# Design review: a minibinder for a Cellulomonas septum formation-related protein

The starting design is a 67-residue minibinder modelled against a septum formation-related domain-containing protein from Cellulomonas, possibly just one domain of it.

Target: MLIRYRVGVAAAAVALAATLGACADDPGSDEGAHFGTADRSVFEPTPFEETTTDHCLGDSVPIDGMVPVISCTESGSVPIEAVVTVGPDAPVEQPAEAVVIGYATAACEAAVEAYAAERNIPVTGLLQIAVVPDDRWNGPDTPVVCAVSQS

Starting design: PPGYALIIYLYESEEGERVRIVLKDPEGRVVAEVDALFEDYDEVKAEFRREHPEYFRYKPNQYIIRQ

Folding the sequences together gives this model.
């Protein structure tokens, strides 16, 4: 597969070169390039049905049908704001993957709005995180885990 | 699981809604990515899956970041 370019290819190329040149030394300020995610996080892969708003999401997790839960004390953890379903408008049979993404992101809109309202900030600039099963569509009852991060 | 992460970034652009599919290794390094109009998502992801079969051998959750 050829990697398709977006407008702004030059910025991506610069970032790649800087990353390679700095693996161990030069811009050396970034700890993440130093070691893999295993050193940063304690993963506790969690079934959707056991995931709650007391949990936090990790960023880079080998996912095997599980939610990438990590300790909320870990750097980079994101609190789970809601665990919801795709809702009554969702089809019984799994639709095209783009449509699944649409249902998952729509299901998390209320969590983003609540997050913003609680903090008296605009929704603009917030990152919505939605985790949805790829192989476990259950119609309207398909679970979605929602988290919000400030960009 | 093989230790790879698949992340789906969904965002708006002057061309309309776009998607960026990113594969990261266990150290968090981007080892493959593709960017496309969201309307092409199913075709683009199918091609990405064919090029990276070892990760898609397991049925990963979809980790979606909407910017």
């Amino acid at each position: 597969m050829l990697i398709r370019y977006r407008v702004g290819v030059a910025a991506a190329a610069v970032a790649l070169a800087a990353t390679l040149g700095a693996c161990a030394d030069d811009p050396g300020s970034d700890e993440g390039a130093h070691f893999g995610t295993a050193d940063r996080s304690v993963f506790e892969p969690t079934p959707f049905e056991e995931t709650t708003t007391d949990h936090c999401l990790g960023d880079s997790v080998p996912i095997d049908g599980m939610v990438p839960v990590i300790s909320c004390t870990e750097s980079g953890s994101v609190p789970i704001e809601a665990v919801v379903t795709v809702g009554p408008d969702a089809p019984v049979e799994q639709p095209a993957e783009a449509v699944v993404i649409g249902y998952a992101t729509a299901a998390c809109e209320a969590a983003v709005e609540a997050y913003a309202a609680e903090r008296n900030i605009p929704v603009t600039g917030l990152l919505q995180i939605a985790v949805v099963p790829d192989d476990r569509w259950n119609g309207p009852d398909t679970p979605v885990v929602c988290a919000v991060s400030q960009s | 699981p093989p230790g790879y992460a698949l992340i789906i970034y969904l965002y708006e652009s002057e061309e309309g809604e776009r998607v960026r599919i990113v594969l990261k290794d266990p150290e968090g390094r981007v080892v493959a990515e593709v960017d496309a109009l969201f309307e092409d998502y199913d075709e683009v992801k199918a091609e990405f899956r064919r090029e990276h079969p070892e990760y898609f051998r397991y049925k990963p959750n979809q980790y979606i970041i909407r910017q």

All structures and effects on binding here are computed, not measured.

The binder's fourth strand pairs with a target strand: Gln62, Ile64 and Arg66 make backbone hydrogen bonds to target Val132, Ala130 and Gln128. Binder Ile8, Leu10, Phe38, Tyr41 and Ile64 gather around Ile101 on a target helix, while binder Lys45 and Arg49 form salt bridges with nearby Glu97. Binder Ala5 and Tyr63 meet the target loop running from Leu57 to Pro68. Each round alters the parent, meaning the best design up to that point.

Round 1. L10F appears strongly unfavorable to predicted binding. Leu10, on the binder's first strand, rests against target Ile101, but with phenylalanine the complex cannot be modelled reliably. The rigid ring may be too bulky for this hydrophobic cluster.

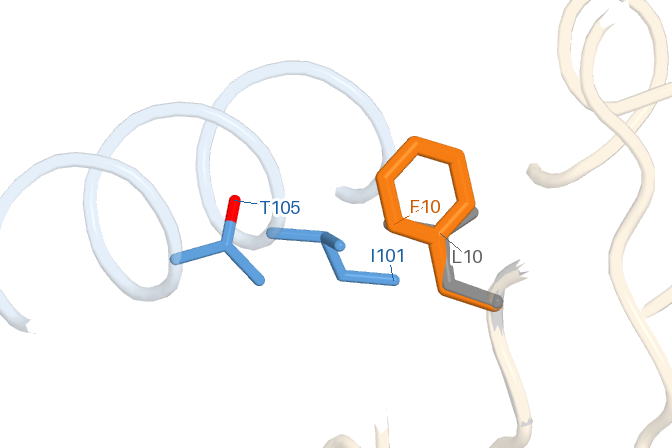
L10F overlaid on the parent's pose near target Ile101 and Thr105, with the old side chain gray, the new one orange and target residues blue. Only one of the repeated predictions is pictured each time, with dashes for its possible hydrogen bonds; the description keeps to bonds found in a majority of the models.

Round 2. With L10V, the binder is predicted to underperform the parent. The shorter valine only grazes target Ile101. The binder shifts, its Ile8 loses Ile101, and its Arg66 loses a salt bridge to target Glu109, while Arg49 trades target Glu97 for Asp134. Leucine's reach seems to help seat the cluster.

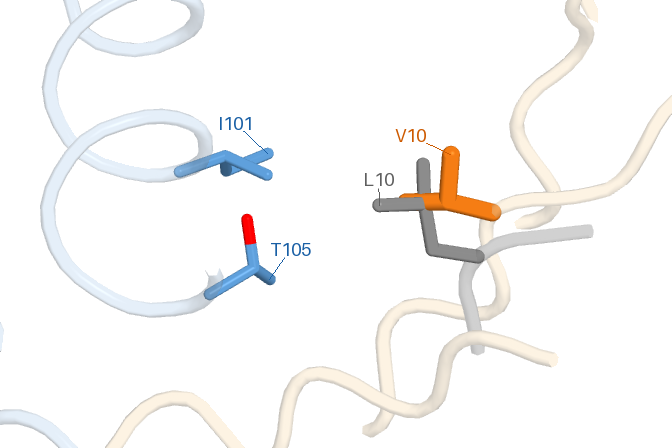
L10V beside target Ile101 and Thr105.

Round 3. The modelled complex suggests that I64L greatly loosens binding. Leucine keeps this fourth-strand position's contacts with target Ile101 and Ala130, including the backbone hydrogen bonding. However, the binder moves, its Arg49 loses target Glu97, and its Asn61 leaves target Phe48 and Gly65. The local contacts do not explain the loss, though isoleucine's beta-branched shape generally suits a strand better.

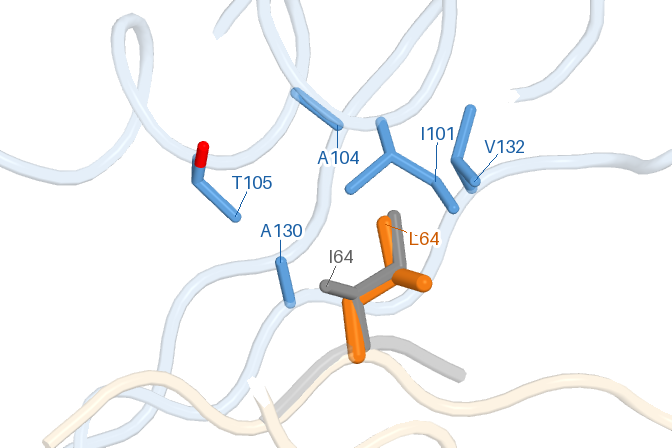
I64L among target Ile101, Ala104, Thr105, Ala130 and Val132.

Round 4. For the I65K variant, predicted affinity stays about level. Binder Ile65 brushes target Leu127 through Ile129, and lysine lies against Leu127, plausibly using its hydrocarbon stem. Binder Gln67 loses Leu127, while Leu6 gains a backbone hydrogen bond to target Ser60 and Tyr63 reaches target Leu57 and Ser60. The parent is kept.

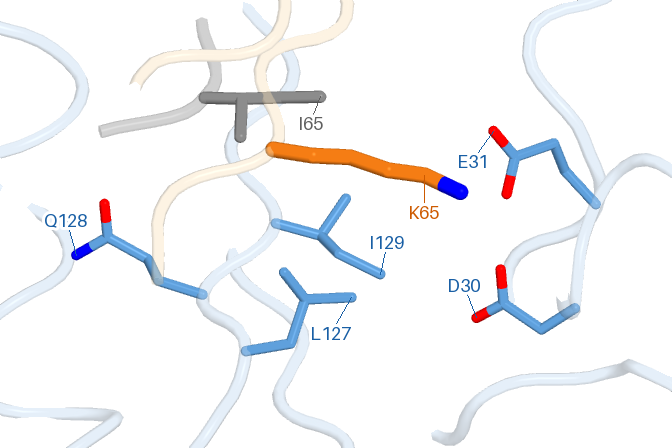
I65K with target Asp30, Glu31, Leu127, Gln128 and Ile129.

Round 5. E51Q leaves predicted binding roughly where it was. On the binder's helix, Glu51 skims target Met1, whereas the neutral glutamine settles against target Tyr5. Binder Glu33 also gains a salt bridge to target Arg6. These contacts with the target's N-terminal stretch seem to add little, and the substitution is not retained.

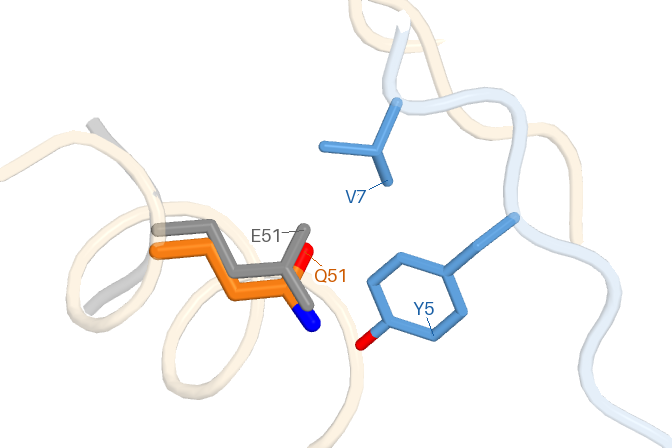
E51Q near target Tyr5 and Val7, with the old binder overlaid on the new pose.

Round 6. L10I seems unfavorable to binding in the model. Like valine, isoleucine makes only slight contact with target Ile101, and binder Arg66 again loses target Glu109. New polar contacts with target Asp134 do not compensate. Since isoleucine and leucine are isomers, shape appears to matter here as well as size.

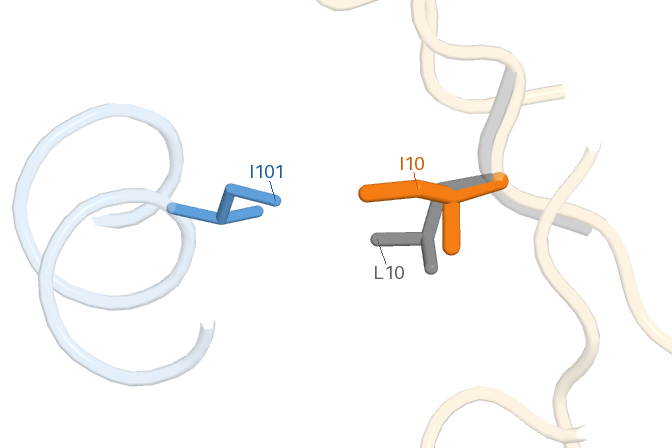
L10I beside target Ile101, with the old binder overlaid on the new pose.

Round 7. Given A5W and Y41R together, the binder falls far behind the parent in the prediction. Binder Ala5 sits against target Ser60, and Tyr41 covers target Glu97, Ala98 and Ile101. The variant has no dependable placement. Tryptophan could crowd the loop, or arginine could suit the hydrophobic patch poorly, but the two effects cannot be separated.

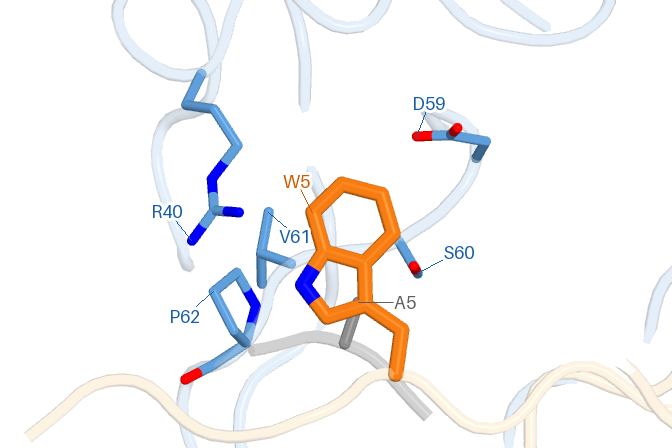
A5W with target Arg40, Asp59, Ser60, Val61 and Pro62.

Round 8. Modelling suggests that F38S with F48K loosens binding severely. Binder Phe38 reaches from a loop to target Ala98 and Ile101, while the binder's helical Phe48 has no consistent target partner. No convincing complex emerges. Serine removes hydrophobic cover and lysine might disturb the binder's own fold, so either could be responsible.

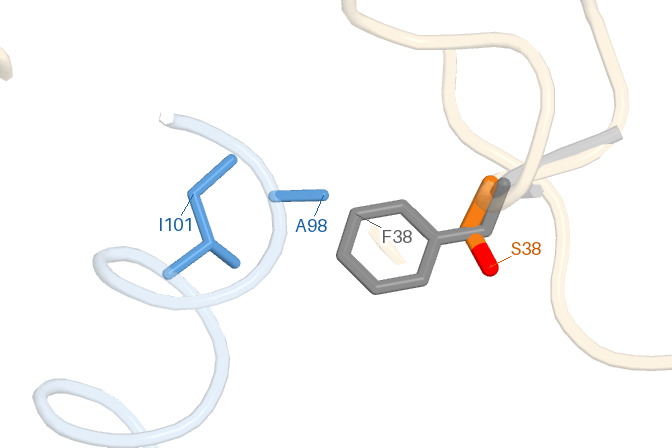
F38S overlaid on the parent's pose near target Ala98 and Ile101.

Round 9. For the variant carrying P1M and E51H, computed affinity is about level with the parent's. Binder Pro1 has no lasting contact, and methionine only brushes target Pro62. Histidine exchanges Glu51's light touch on target Met1 for one on Tyr5. Both positions appear peripheral, and neither substitution is kept.

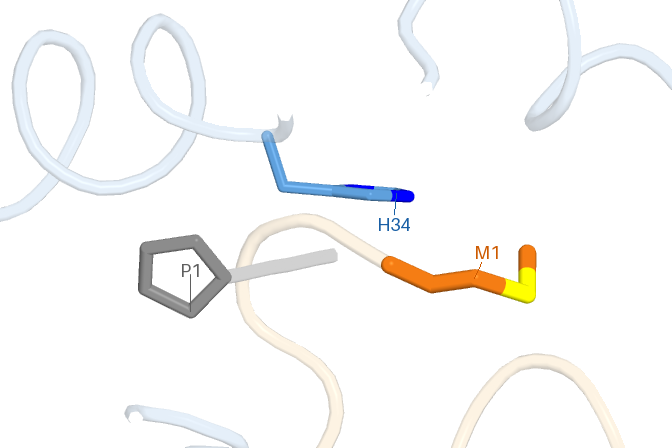
P1M near target His34, with the old binder overlaid on the new pose.

Round 10. K24R shifts predicted binding favorably. Lys24, on the binder's second strand, hardly reaches target Asp59, but arginine's longer side chain and broad charged head form a salt bridge with it. Binder Leu6 gains a backbone hydrogen bond to target Ser60, and Tyr63 gains target Leu57 and Ser60, although Ile64 loses its packing against target Ala130. The same gains accompany I65K without benefit, making the salt bridge the likelier explanation. This variant becomes the parent.

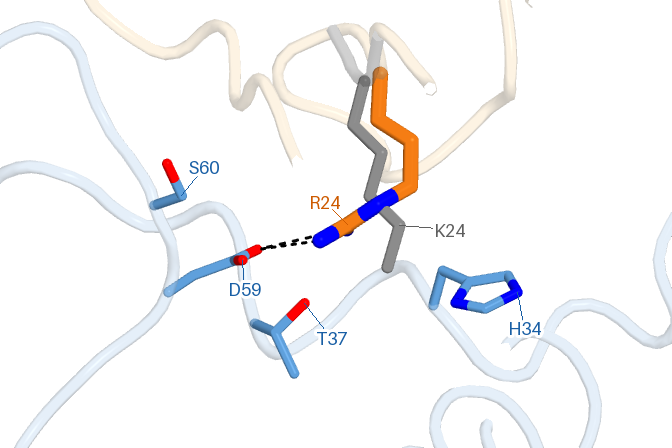
K24R with target His34, Thr37, Asp59 and Ser60.

Round 11. I65N appears highly unfavorable to modelled binding. In this parent, binder Ile65 lies against target Leu127, and with asparagine the docking becomes uncertain. Lysine was tolerated in the earlier parent, so polarity alone is an unlikely cause. Asparagine lacks a long hydrocarbon stem and is a poor strand former, which may weaken the pairing.

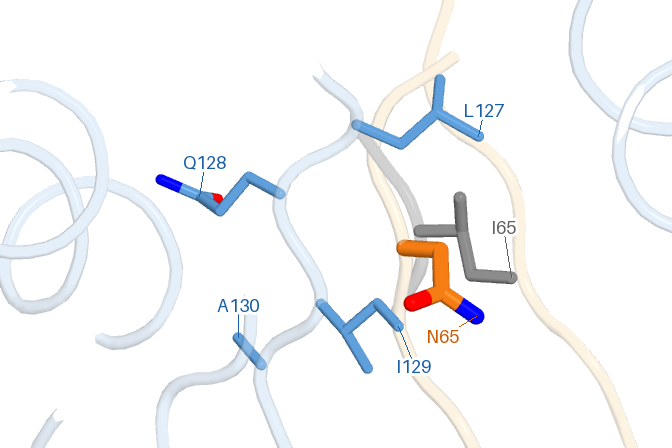
I65N overlaid on the parent's pose along target Leu127 through Ala130.

Round 12. With Y63N, the binder is predicted to underperform the parent by a wide margin. Binder Tyr63 spans target Leu57, Asp59, Ser60, Pro68, Ile129 and Val131, and hydrogen bonds to the backbone of Gly58. Asparagine keeps only Val131, and binder Leu6 loses its bond to Ser60. The large ring and its hydroxyl seem to anchor the binder between the target's loop and strand.

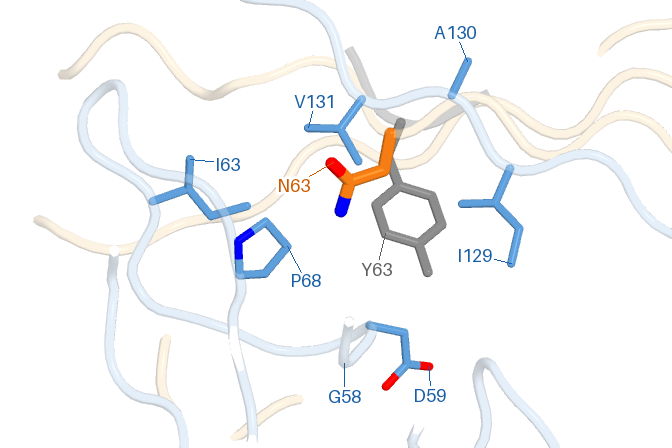
Y63N among target Gly58, Asp59, Pro68, Ile129 and Val131.

Round 13. The modelled complex indicates that A5I loosens binding considerably. Binder Ala5 touches target Ser60, and isoleucine adds Asp59 and Pro62. Yet the binder is displaced, its Leu6 loses the backbone bond to Ser60, and its Tyr63 loses Asp59. The extra bulk probably prevents a close approach to the loop, despite adding contacts.

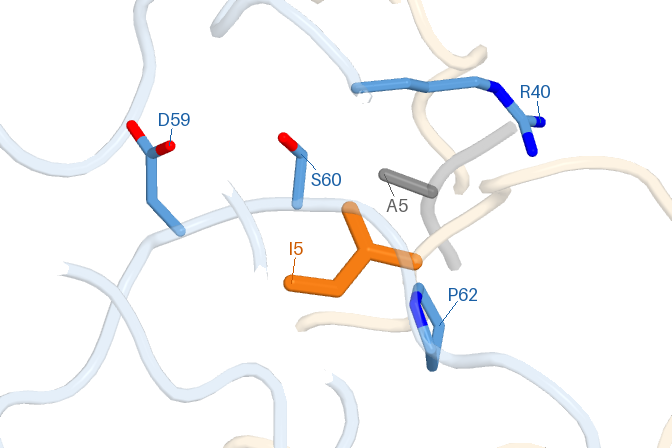
A5I with target Arg40, Asp59, Ser60 and Pro62.

Round 14. For the I7V and N61K variant, predicted affinity falls steeply. Binder Ile7 only skirts target Asp59 and Ser60, whereas Asn61 nestles against target Phe48, Gly65 and Val131 and hydrogen bonds to the backbone of Met66. The variant cannot be placed with confidence. A long, charged lysine may fit that niche poorly, but valine's share is unknown.

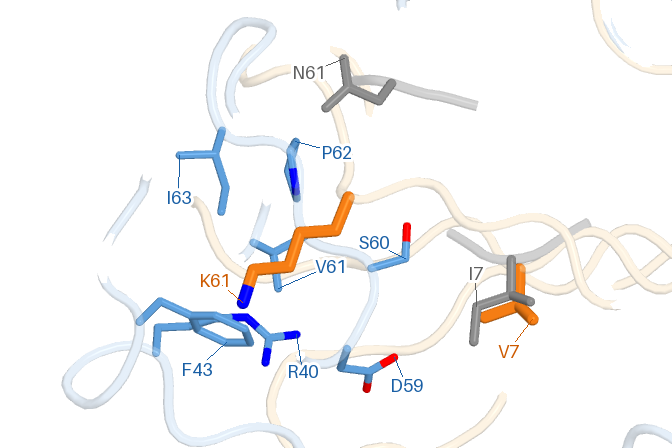
N61K and I7V overlaid on the parent's pose, with target Phe43 and Asp59 through Ile63.

Round 15. R24Q with D42E shifts computed binding very unfavorably. Glutamine gives up binder Arg24's salt bridge to target Asp59, and binder Tyr63 loses target Leu57. On the binder's helix, glutamate keeps Asp42's hydrogen bonds to the backbone of target Glu97 and Ala98, but brings its negative charge close to Glu97. Lost attraction and added repulsion may both contribute.

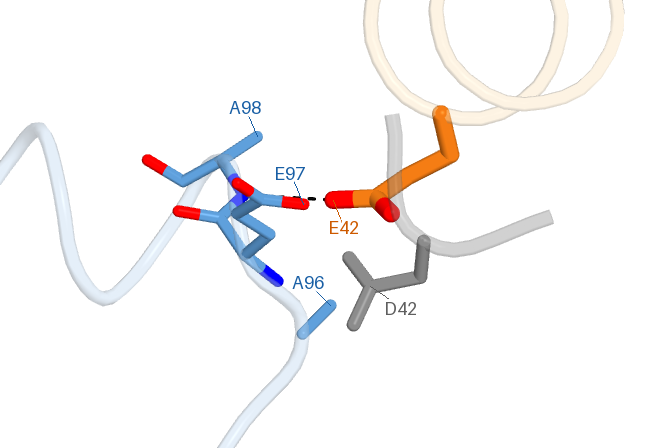
D42E beside target Ala96, Glu97 and Ala98.

Round 16. Y58F seems unfavorable to predicted binding. Tyr58, in a binder loop, leans on target Pro62, while phenylalanine makes no stable contact. As the binder shifts, its Leu6 loses the bond to target Ser60 and its Asn61 leaves target Val131, despite some new packing elsewhere. The hydroxyl may help hold the ring against the target loop.

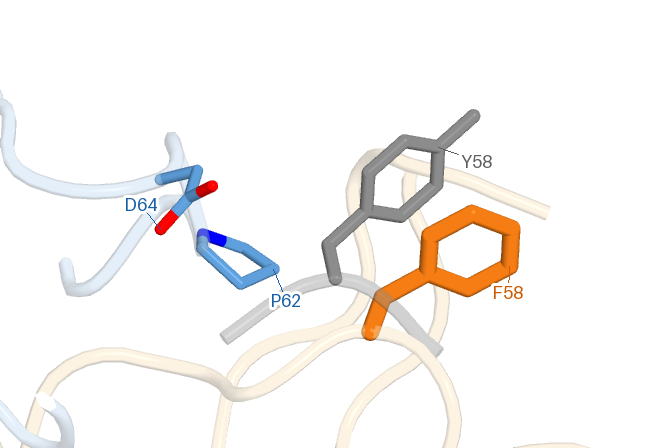
Y58F near target Pro62 and Asp64.

Round 17. With L6R and Q62F together, the binder is predicted to outperform the parent. Binder Arg6 preserves Leu6's backbone bond to target Ser60 and adds salt bridges to target Glu97 and Asp134. Binder Phe62 gives up glutamine's hydrogen bond to Asp134 but keeps the strand pairing with target Val132, and its ring extends the packing to Glu97, Val100, Ile101 and Pro133. Binder Tyr41 gains a hydrogen bond to Glu97, while Lys45 loses a salt bridge to Asp134. Charge pairing and hydrophobic burial both plausibly help, though neither substitution is tested alone. Both are carried forward.

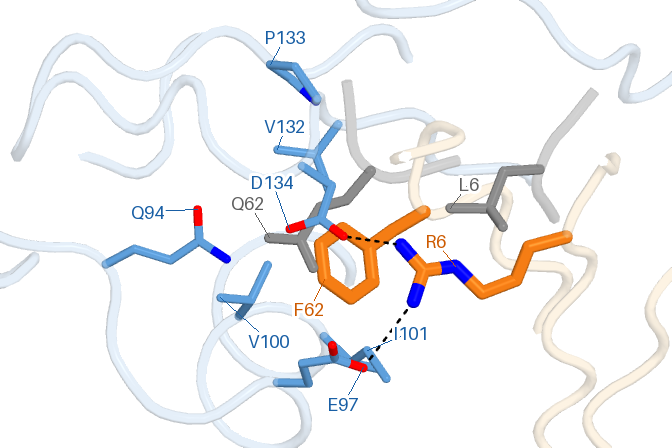
Q62F and L6R with target Glu97, Val100, Ile101, Val132, Pro133 and Asp134.

The best design overall carries L6R, K24R and Q62F. Its modelled interface is confident, and it is predicted to bind far better than the start.

Final design: PPGYARIIYLYESEEGERVRIVLRDPEGRVVAEVDALFEDYDEVKAEFRREHPEYFRYKPNFYIIRQ

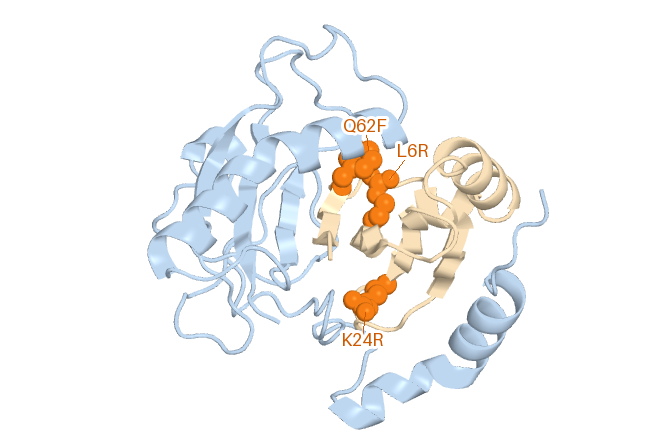
The whole final complex, with the target pale blue, the binder pale orange and side chains that differ from the start as orange spheres.

Against this target, the predictions favor a binder strand paired with target Gln128 through Val132, with closely fitted hydrophobic cover over Ile101. On the binder, that means leucine at 10 and isoleucine at 64, since even close relatives fare worse. Phe38 and Tyr41 are worth retaining, though each is replaced only alongside another substitution. Position 65 accepts isoleucine or lysine, but asparagine is disfavored.

Along the target's Leu57 to Pro68 loop, the predictions favor a small residue at binder position 5 and tyrosines at 58 and 63, whose hydroxyls can reach the target backbone. Binder Asn61 is probably best left in place.

The target's acidic residues appear to reward positive charge. Binder Arg24 helps when introduced opposite Asp59, although that salt bridge is not a steady feature of the final model. Binder Arg6 facing Glu97 and Asp134 is favored jointly with Phe62 against Val100 and Ile101. The predictions argue against bulk at position 5 and, more tentatively, a longer acid at 42, and they show little return from new contacts with the target's N-terminal stretch.